Biochemist: How does an antibody grip a surface crowded with arginines and lysines? Those side chains are flexible, charged and costly to strip of water, yet they dominate this site on the Flavobacteriaceae peptidoglycan-binding protein LysM.

The target sequence is: MAFKESQGKYTAVNTLGYLGKYQFGRTTLQRFKIYNTQAFLNNPELQEKAFIALCKVNKWILRKDIQRSVGKTINGVKITESGILAAAHLSGAGNVKKFLRSNGAIRFADAYGATIQSYLKKFEGYDVSIIKANRFATV

The starting antibody Fv, with each chain numbered sequentially, is: VH: QVQLQQSGGGSVKPGGSLKLSCSASGFDFDVDDSSWVRQTPEKRLEWVASMEIGAEDDYPDTVKGRFTISRDTVKNIVYLQMSSLRSEDTAMYYCVREYSGTYYWGQGTTVTVSS VL: DVLLTQTPLSLPVSLGEQASISCRSSQSLVESSSNNSLEWYLQKPGQSPKLLIYKVSNRDSGVPDRFSGSGSGTDFTLKISRVEAEDLGIYYCFQESQDYWTFGGGTKLEIK

In silico complex, binder last:
């Protein structure tokens, strides 16, 4: 993450306007009916719930890509479920779909220069089995 | 904000062909999954096609080999090419497109196969 | 493949009375991390089907609390505690498998 950590972490807003410990975009917050950004920044429990809910939604969105791609190596990076979910949180599930379905031919870098490949590598090896896919997840 | 607009239906004789279209507006994507569902005159809903980029398209045996789902990612349009049409293919055809975990239904397009 | 059998196919009711619709699956529909379990759709006259209940018992946004879903395994039920005119239409149960979709045969809810 190219984000500079601020005091309290939960109150952080990066240079692109992403909010909180997990750097949520406003569109994502609106999906979970979170419209008051200041209240969100001051509510660590809500941020943790939103993170888990988003992971559940992304796990569902990417369910076929996880089944198809986990265990493969693409562009020299081993594909893991934790890597996919981290990349989806940080770069968007749609961009992860494009990367995986093109076998790495379609490449993305975020505004901070981090690539989907770098997120896949950085976050490989975490156990995310307790997160169950749910397209209707809420906070 | 999300709108699906269907077109391309009509009447055709048995053995004929039609190509249905489903355009989307209100979101910007090119890898989302798409499906077609038909509603018979008896009001049964029947799934008839699904597509996912990078995977094989799926069809029930009743239409496999006769129907083909495809898309134009530049125009954000999903198609259903129907050939060798039979009277039992007469139905209201709905496109169903997935966006961020939500399925959106089009307004439906009527296909009538009769002599 | 999973088959869904709905009963009854036609359900005449008086306004204000309870309605109950059954959906039986040929295979157990256990909720999993990769798929949603049974869903219910309502198609009102002149409209496309709309999601009513997901994951057996959860109401979609804006669905009145007079609608309730229950069941497990192979047997599922949709209940409407007090039928209103806006509830009329055709109800479908639905499941999504990895490579196909299945709908129940439909239940037309209509005035007695």
């Amino acid at each position: 993450m190219a984000f500079k950590e601020s005091q309290g972490k939960y109150t952080a807003v990066n240079t692109l306007g992403y909010l909180g410990k997990y750097q949520f975009g406003r569109t994502t917050l609106q999906r979970f009916k979170i419209y008051n950004t200041q209240a969100f920044l001051n509510n660590p429990e809500l941020q943790e719930k939103a993170f888990i809910a988003l992971c559940k939604v992304n796990k569902w969105i990417l369910r076929k890509d996880i089944q198809r791609s986990v265990g493969k190596t693409i562009n020299g990076v081993k594909i893991t479920e934790s890597g996919i979910l981290a990349a989806a949180h940080l770069s968007g599930a749609g961009n992860v779909k494009k990367f995986l379905r093109s076998n790495g031919a379609i490449r993305f870098a975020d505004a901070y220069g981090a690539t989907i490949q770098s997120y896949l590598k950085k976050f490989e090896g975490y156990d995310v089995s307790i997160i169950k896919a749910n397209r209707f997840a809420t906070v | 904000q999300v709108q699906l607009q269907q077109s391309g239906g009509g009447s055709v004789k048995p053995g004929g062909s039609l190509k249905l279209s489903c355009s989307a507006s209100g979101f910007d994507f090119d890898v989302d999954d798409s499906s077609w569902v038909r509603q018979t005159p008896e009001k049964r809903l029947e799934w008839v096609a699904s597509m996912e980029i990078g995977a094989e398209d799926d069809y029930p045996d009743t239409v496999k080999g006769r129907f083909t789902i495809s898309r134009d990612t530049v125009k954000n349009i999903v198609y259903l090419q129907m050939s060798s049409l039979r009277s039992e293919d007469t139905a209201m055809y709905y496109c169903v497109r997935e966006y961020s975990g939500t399925y959106y239904w089009g307004q439906g397009t009527t296909v009538t196969v009769s002599s | 493949d999973v088959l869904l059998t709905q009963t009854p196919l036609s359900l005449p009711v008086s306004l204000g009375e309870q309605a109950s619709i059954s959906c039986r699956s040929s295979q157990s529909l256990v909720e999993s991390s990769s798929n949603n379990s049974l869903e219910w759709y309502l198609q009102k006259p002149g409209q496309s089907p709309k999601l009513l209940i997901y994951k057996v018992s959860n109401r979609d946004s804006g669905v009145p609390d007079r609608f309730s879903g229950s069941g497990s395994g192979t047997d599922f039920t949709l209940k409407i505690s007090r039928v209103e005119a806006e509830d009329l239409g055709i109800y479908y149960c639905f499941q999504e498998s990895q490579d196909y979709w299945t709908f129940g045969g439909g239940t037309k809810l209509e005035i007695k």

Structural biologist: The site spans helices and loops, with a few hydrophobic residues among the charges. Every structure and binding verdict here comes from computation, not experiment. The starting design, our first running best, has no reliably predicted binding position.

Biochemist: What does heavy Y103V do to affinity?

Structural biologist: It leaves predicted affinity about the same. Trading an aromatic ring for a small branched side chain in CDR-H3 still gives no dependable complex, so we keep the start.

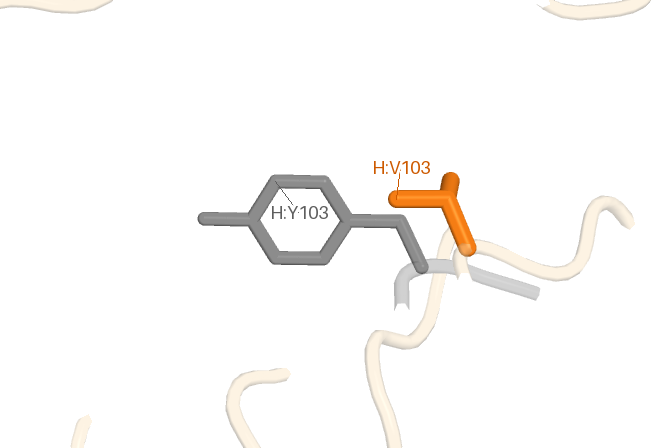
Heavy Y103V, with the old binder overlaid on the new pose and no target residue near enough to draw; close-ups show old side chains gray, new ones orange and target residues blue. Throughout, dashed lines are the polar contacts of just the one model drawn; only those that persist from model to model count as bonds in the text.

Biochemist: How do heavy G101Y and T102N affect the bound state?

Structural biologist: They are predicted to destabilise it and are dropped. They add bulk and an amide to CDR-H3, but neither design docks convincingly, so contacts cannot explain the decline.

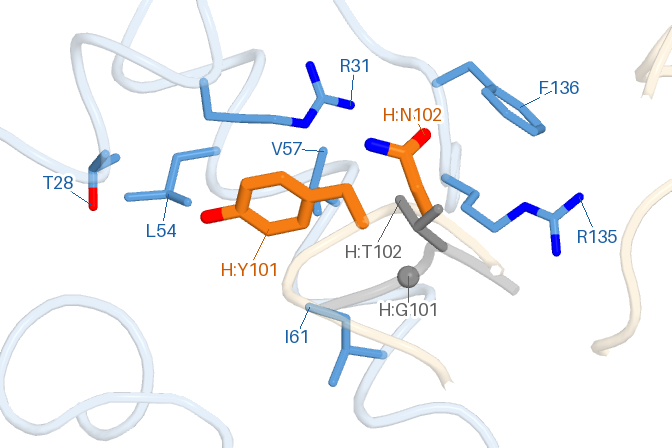
Heavy G101Y and T102N, with target residues including Arg31, Ile61, Arg135 and Phe136.

Biochemist: Is light S61R likely to hurt the interaction?

Structural biologist: No, the predicted interaction stays much the same. With this extra positive charge in CDR-L2, the placement remains uncertain, and Ser61 stays.

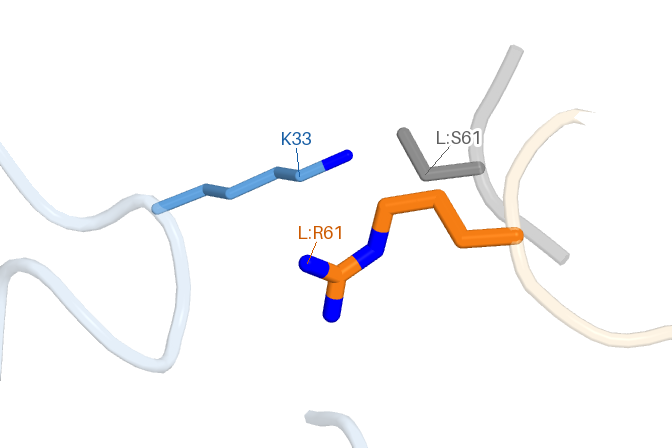
Light S61R, with target Lys33.

Biochemist: What happens to affinity with light S33D and S34G?

Structural biologist: Essentially nothing, by prediction. An acid and a flexible glycine in CDR-L1 fail to settle the binding position, so neither is kept.

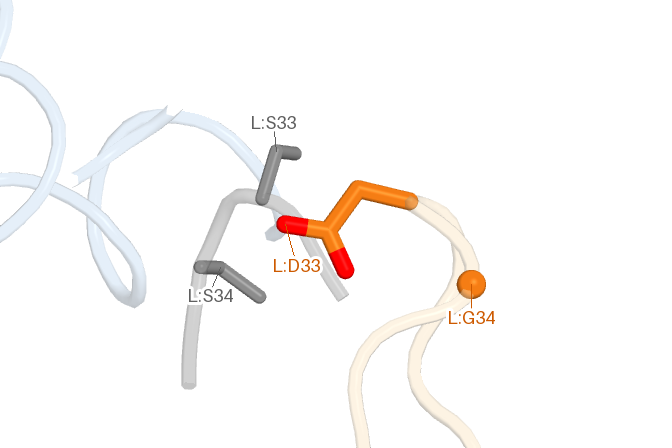
Light S33D and S34G, with the old binder overlaid on the new pose and no target residue within drawing range.

Biochemist: How would you characterise the bound state with heavy A55H and light E96D?

Structural biologist: Its computed stability is about unaltered. A larger polar residue in CDR-H2 and a shorter acid in CDR-L3 leave the docking unresolved. The start remains the running best.

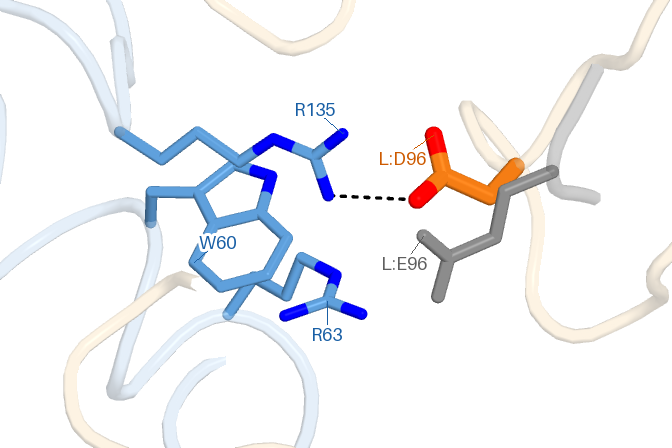
Light E96D, with target Trp60, Arg63 and Arg135.

Biochemist: Would heavy G101A with Y103F hurt the interaction?

Structural biologist: No, they are predicted to help greatly, and this mutant becomes the running best. A credible complex now appears. In CDR-H3, Ala101 nestles against target Trp60, Ile61 and Arg135, and its backbone hydrogen-bonds to that arginine. Heavy Phe103 also lies against Trp60 and Arg135.

Alanine may restrain the loop while adding a compact nonpolar surface, and phenylalanine offers a ring with no hydroxyl to desolvate. Since they arrive together, neither gets sole credit.

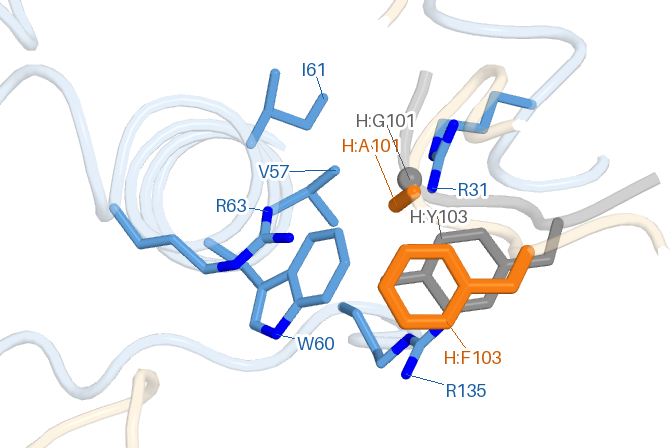
Heavy G101A and Y103F, with target residues including Trp60, Ile61 and Arg135.

Biochemist: What do heavy V31D, I53F and A55I do to affinity?

Structural biologist: They raise predicted affinity, and all three carry forward. In CDR-H1, Val31 touches target Gly94 and Lys98, while Asp31 keeps only Lys98. In CDR-H2, Ile53 just grazes target Arg101, whereas Phe53 rests against Lys98 and makes a backbone hydrogen bond to Arg101. Heavy Ala55 hardly reaches target Arg68, but Ile55 presses against both Arg68 and Arg101.

Elsewhere, light Lys55 gains contact with target Asn134, and light Asn35 loses its hydrogen bond to target Gln67. Arginine and lysine have nonpolar stems, which the larger hydrophobic residues plausibly cover, though the individual contributions are unknown.

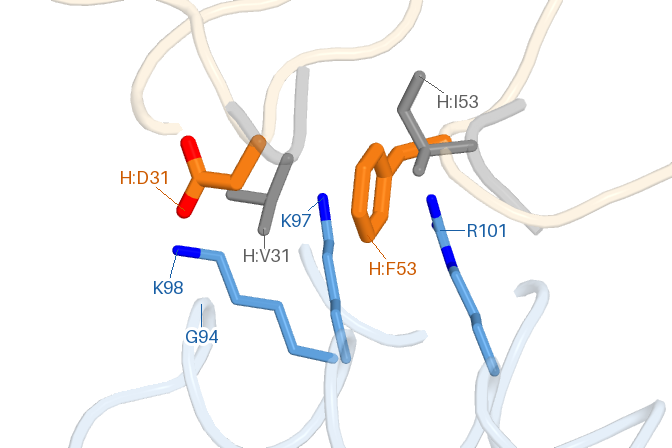
Heavy V31D and I53F, with target Gly94, Lys97, Lys98 and Arg101.

Biochemist: What is the impact of heavy D33E and I55P on the bound state?

Structural biologist: It is strongly destabilised in the prediction, so both are rejected. In the running best, CDR-H1 Asp33 forms a salt bridge with target Arg101, and heavy Ile55 covers Arg68 and Arg101. The mutant has no trustworthy placement at all. A longer acid could misplace the charge, and proline could distort CDR-H2.

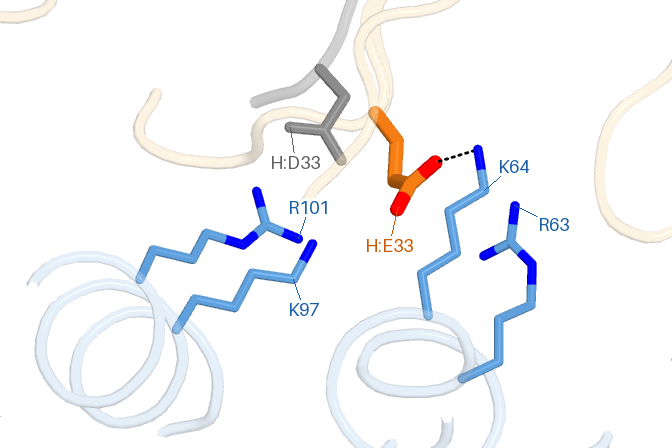
Heavy D33E, with target Arg63, Lys64, Lys97 and Arg101.

Biochemist: Are heavy E52D and A101W, with light S33T, likely to hurt binding?

Structural biologist: Yes, predicted binding suffers badly, and none is kept. Heavy Glu52 in CDR-H2 pairs with target Lys64 and Arg68 and touches Arg101. Heavy Ala101 fits against target Trp60, Ile61 and Arg135, while light Ser33 only brushes target Lys59.

The mutant no longer docks reliably. Aspartate may fall short of its partners, or tryptophan may be too big. Crowding would also fit the earlier mutant with heavy Tyr101, but neither large ring is tested alone.

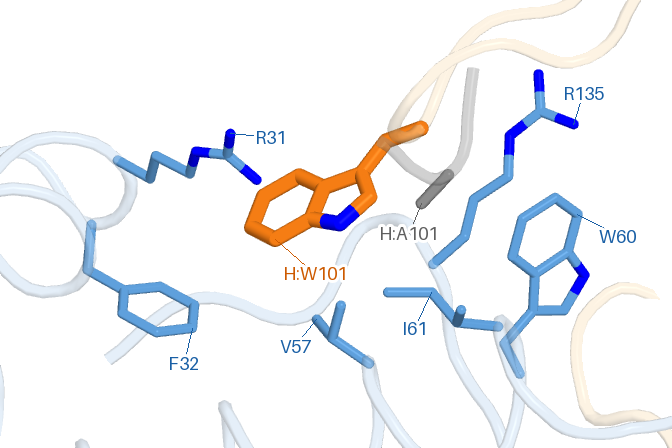
Heavy A101W, with target residues including Val57, Trp60, Ile61 and Arg135.

Biochemist: What does light D60L do to affinity?

Structural biologist: It raises predicted affinity, giving a new running best. Asp60 in CDR-L2 scarcely meets target Phe136, whereas Leu60 sits against the ring. This lone mutation earns the credit, probably because leucine can bury an aromatic surface that a carboxylate suits poorly.

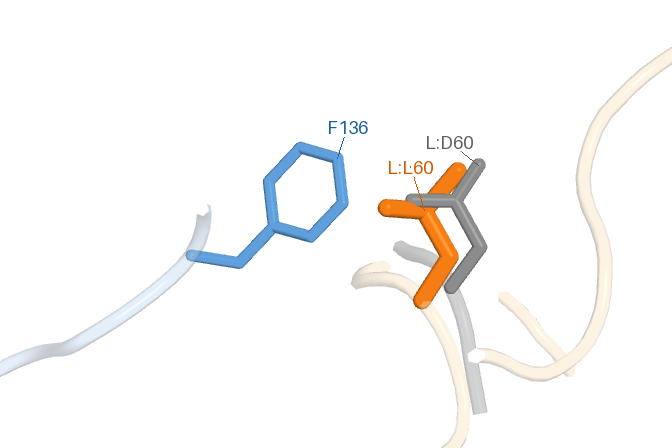
Light D60L, with target Phe136.

Biochemist: How does the bound state respond to heavy S100E?

Structural biologist: It is predicted to be about as stable, and serine stays. Ser100 in CDR-H3 hydrogen-bonds to target Arg31, but Glu100 finds no lasting partner. Light Lys55 also loses contact with target Asn134. These contacts appear dispensable, and an acid near an arginine need not form a salt bridge.

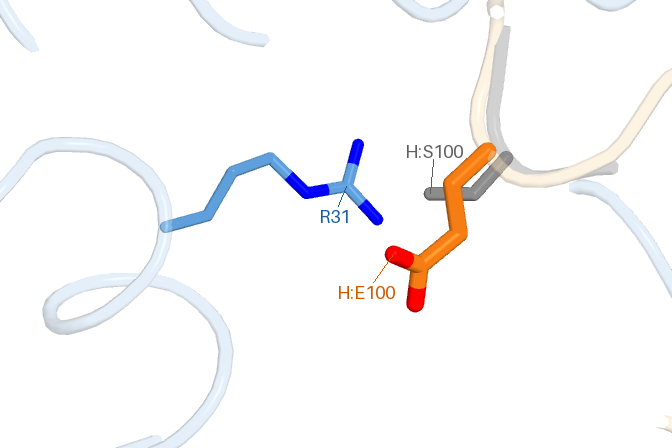
Heavy S100E, with target Arg31.

Biochemist: Would light S33D and N58E hurt the interaction?

Structural biologist: No, it is expected to stay about the same, and neither carries forward. In CDR-L1, Ser33 has no consistent contact and Asp33 merely skims target Gln67. In CDR-L2, Asn58 grazes target Asn134 and Glu58 loses even that. Both seem too peripheral to matter much.

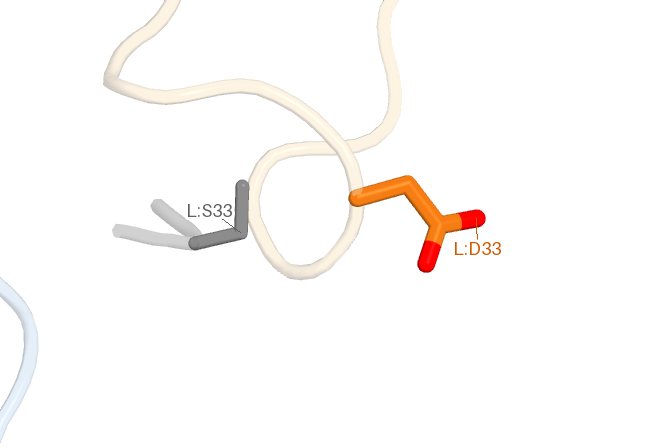
Light S33D, with the old binder overlaid on the new pose and no target residue near enough to show.

Biochemist: Where does affinity go with heavy D33E and F103Y plus light E39Y?

Structural biologist: Predicted affinity falls sharply, so the running best stands. Heavy Glu33 gives up the salt bridge that Asp33 makes to target Arg101 and only brushes Arg63. In CDR-L1, Glu39 pairs with target Arg135, but Tyr39 lies against Phe136 instead. Heavy Tyr103 retains phenylalanine's contacts with target Trp60 and Arg135.

The antibody also shifts. Heavy Glu52 loses its bridge to target Arg68 and gains one to Lys97, heavy Glu98 loses its bridge to target Arg63, and light Glu96 stops leaning on target Lys64. Heavy Phe53 gains packing with target Lys98 and Arg101, evidently too little to compensate. The disrupted charge pairs are the likeliest cause. Both mutants containing heavy D33E fare badly, although it never appears alone.

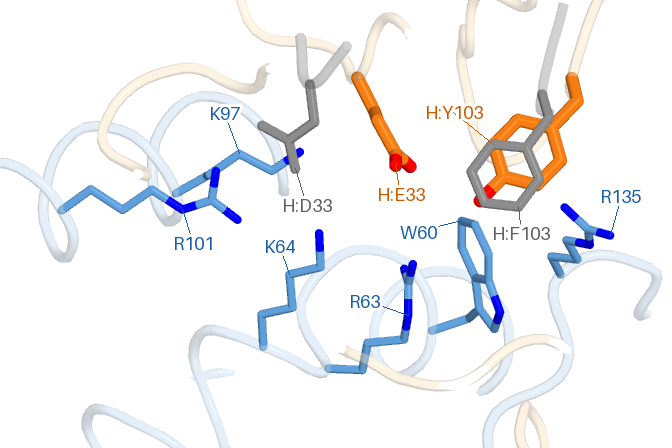
Heavy F103Y and D33E, with target Trp60, Arg63, Lys64, Lys97, Arg101 and Arg135.

Biochemist: What do heavy F53I and light S34G do to the bound state?

Structural biologist: They destabilise it greatly in the prediction and are discarded. In the current running best, heavy Phe53 only lightly touches target Arg101 and Ile106, and Ile53 keeps just the Arg101 contact. Light Ser34 grazes target Arg63, while Gly34 has no persistent partner. Light Lys55 also slips off target Asn134.

Such small contact changes don't explain so large a drop. Altered loop shape or flexibility might, through either mutation.

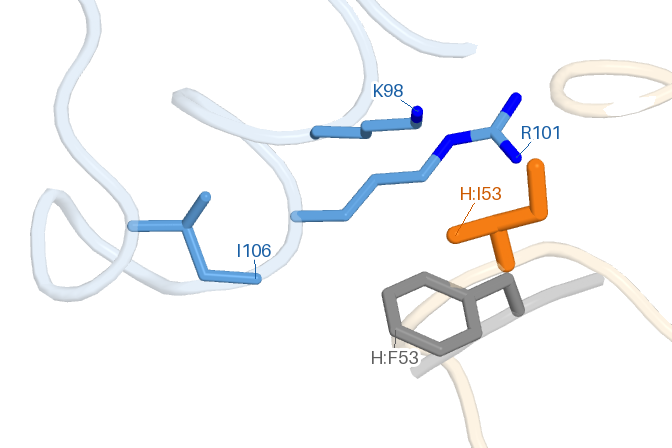
Heavy F53I, with target Lys98, Arg101 and Ile106.

Biochemist: Is heavy T102D likely to hurt binding?

Structural biologist: No, predicted binding holds roughly level, and we keep threonine. Thr102 in CDR-H3 hardly touches target Phe136, while Asp102 contacts it more fully. Any benefit may be offset by placing a charge beside a nonpolar ring.

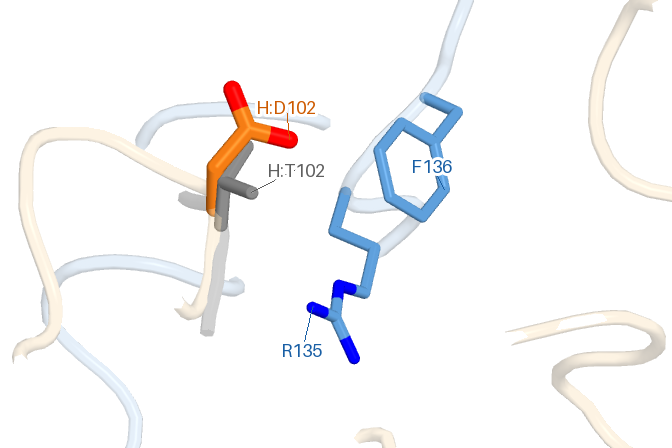
Heavy T102D, with target Arg135 and Phe136.

Biochemist: Does light S37D change affinity?

Structural biologist: Not appreciably in the prediction, so it is left out. Neither serine nor aspartate at this CDR-L1 position engages the target consistently. Negative charge without a partner seems to buy little.

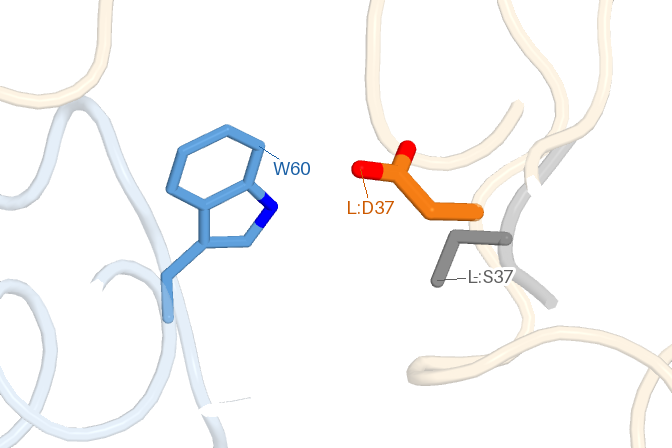
Light S37D, with target Trp60.

Biochemist: How would you describe the bound state with heavy T102W and light K55M and Q98N?

Structural biologist: It is predicted to be less stable, and all three are rejected. Heavy Trp102 makes fuller contact with target Phe136 than threonine does. In CDR-L2, Met55 touches target Ala133 and Asn134 but cannot make Lys55's hydrogen bond to the Ala133 backbone. In CDR-L3, Gln98 hydrogen-bonds to the backbone of target Lys64 and rests against Lys64 and Gln67, whereas the shorter Asn98 only skims Gln67.

Light Tyr54 gains a hydrogen bond to target Asn134 and contact with Arg135. The lost bonds to the target backbone may outweigh these gains, though the mutations cannot be separated.

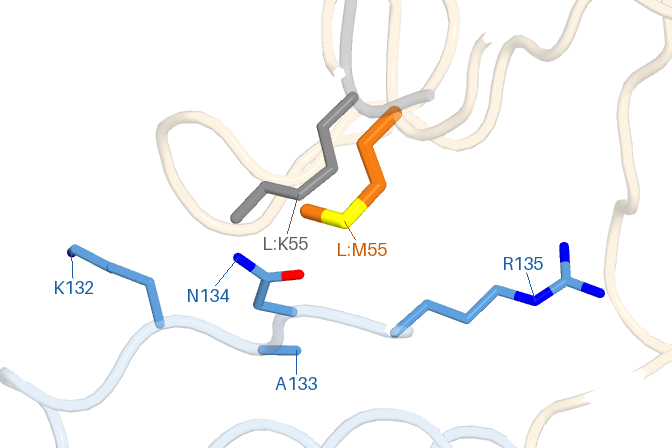
Light K55M, with target Lys132, Ala133, Asn134 and Arg135.

Biochemist: Which design comes out best overall?

Structural biologist: The one carrying heavy V31D, I53F, A55I, G101A and Y103F with light D60L. It has a confidently modelled interface and is predicted to bind far better than the start.

Its sequence is: VH: QVQLQQSGGGSVKPGGSLKLSCSASGFDFDDDDSSWVRQTPEKRLEWVASMEFGIEDDYPDTVKGRFTISRDTVKNIVYLQMSSLRSEDTAMYYCVREYSATFYWGQGTTVTVSS VL: DVLLTQTPLSLPVSLGEQASISCRSSQSLVESSSNNSLEWYLQKPGQSPKLLIYKVSNRLSGVPDRFSGSGSGTDFTLKISRVEAEDLGIYYCFQESQDYWTFGGGTKLEIK

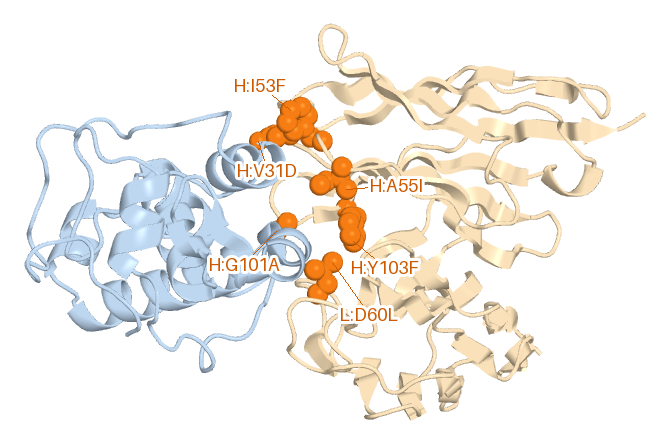
The whole final complex, with the target pale blue, the binder pale orange and side chains that differ from the start as orange spheres.

Biochemist: So what does this target want from a binder?

Structural biologist: The predictions favor precisely placed acids alongside fitted nonpolar contacts. Heavy Asp33 pairs with target Arg101, heavy Glu52 with Lys64 and Arg68, and heavy Glu98 with Arg63. Light Glu39 pairs with target Arg135, and light Glu96 with Arg63 and Lys64.

Around target Trp60 and Arg135, they favor small heavy Ala101 together with aromatic heavy Phe103. Target Phe136 suits hydrophobic partners, namely light Leu60 and the framework residues Leu51 and Tyr54. Heavy Ile55 covers target Arg68 and Arg101, and heavy Phe53 seems worth keeping, though its role is unclear. Light Lys55 and Gln98 supply long hydrogen-bond donors that reach the target backbone.

With less certainty, because these mutations come in groups, the predictions disfavor resizing or removing the acids at heavy 33, heavy 52 and light 39, large rings at heavy 101, proline at heavy 55, and losing those donors. Extra acids without a partner bring no predicted gain, however positive the target looks.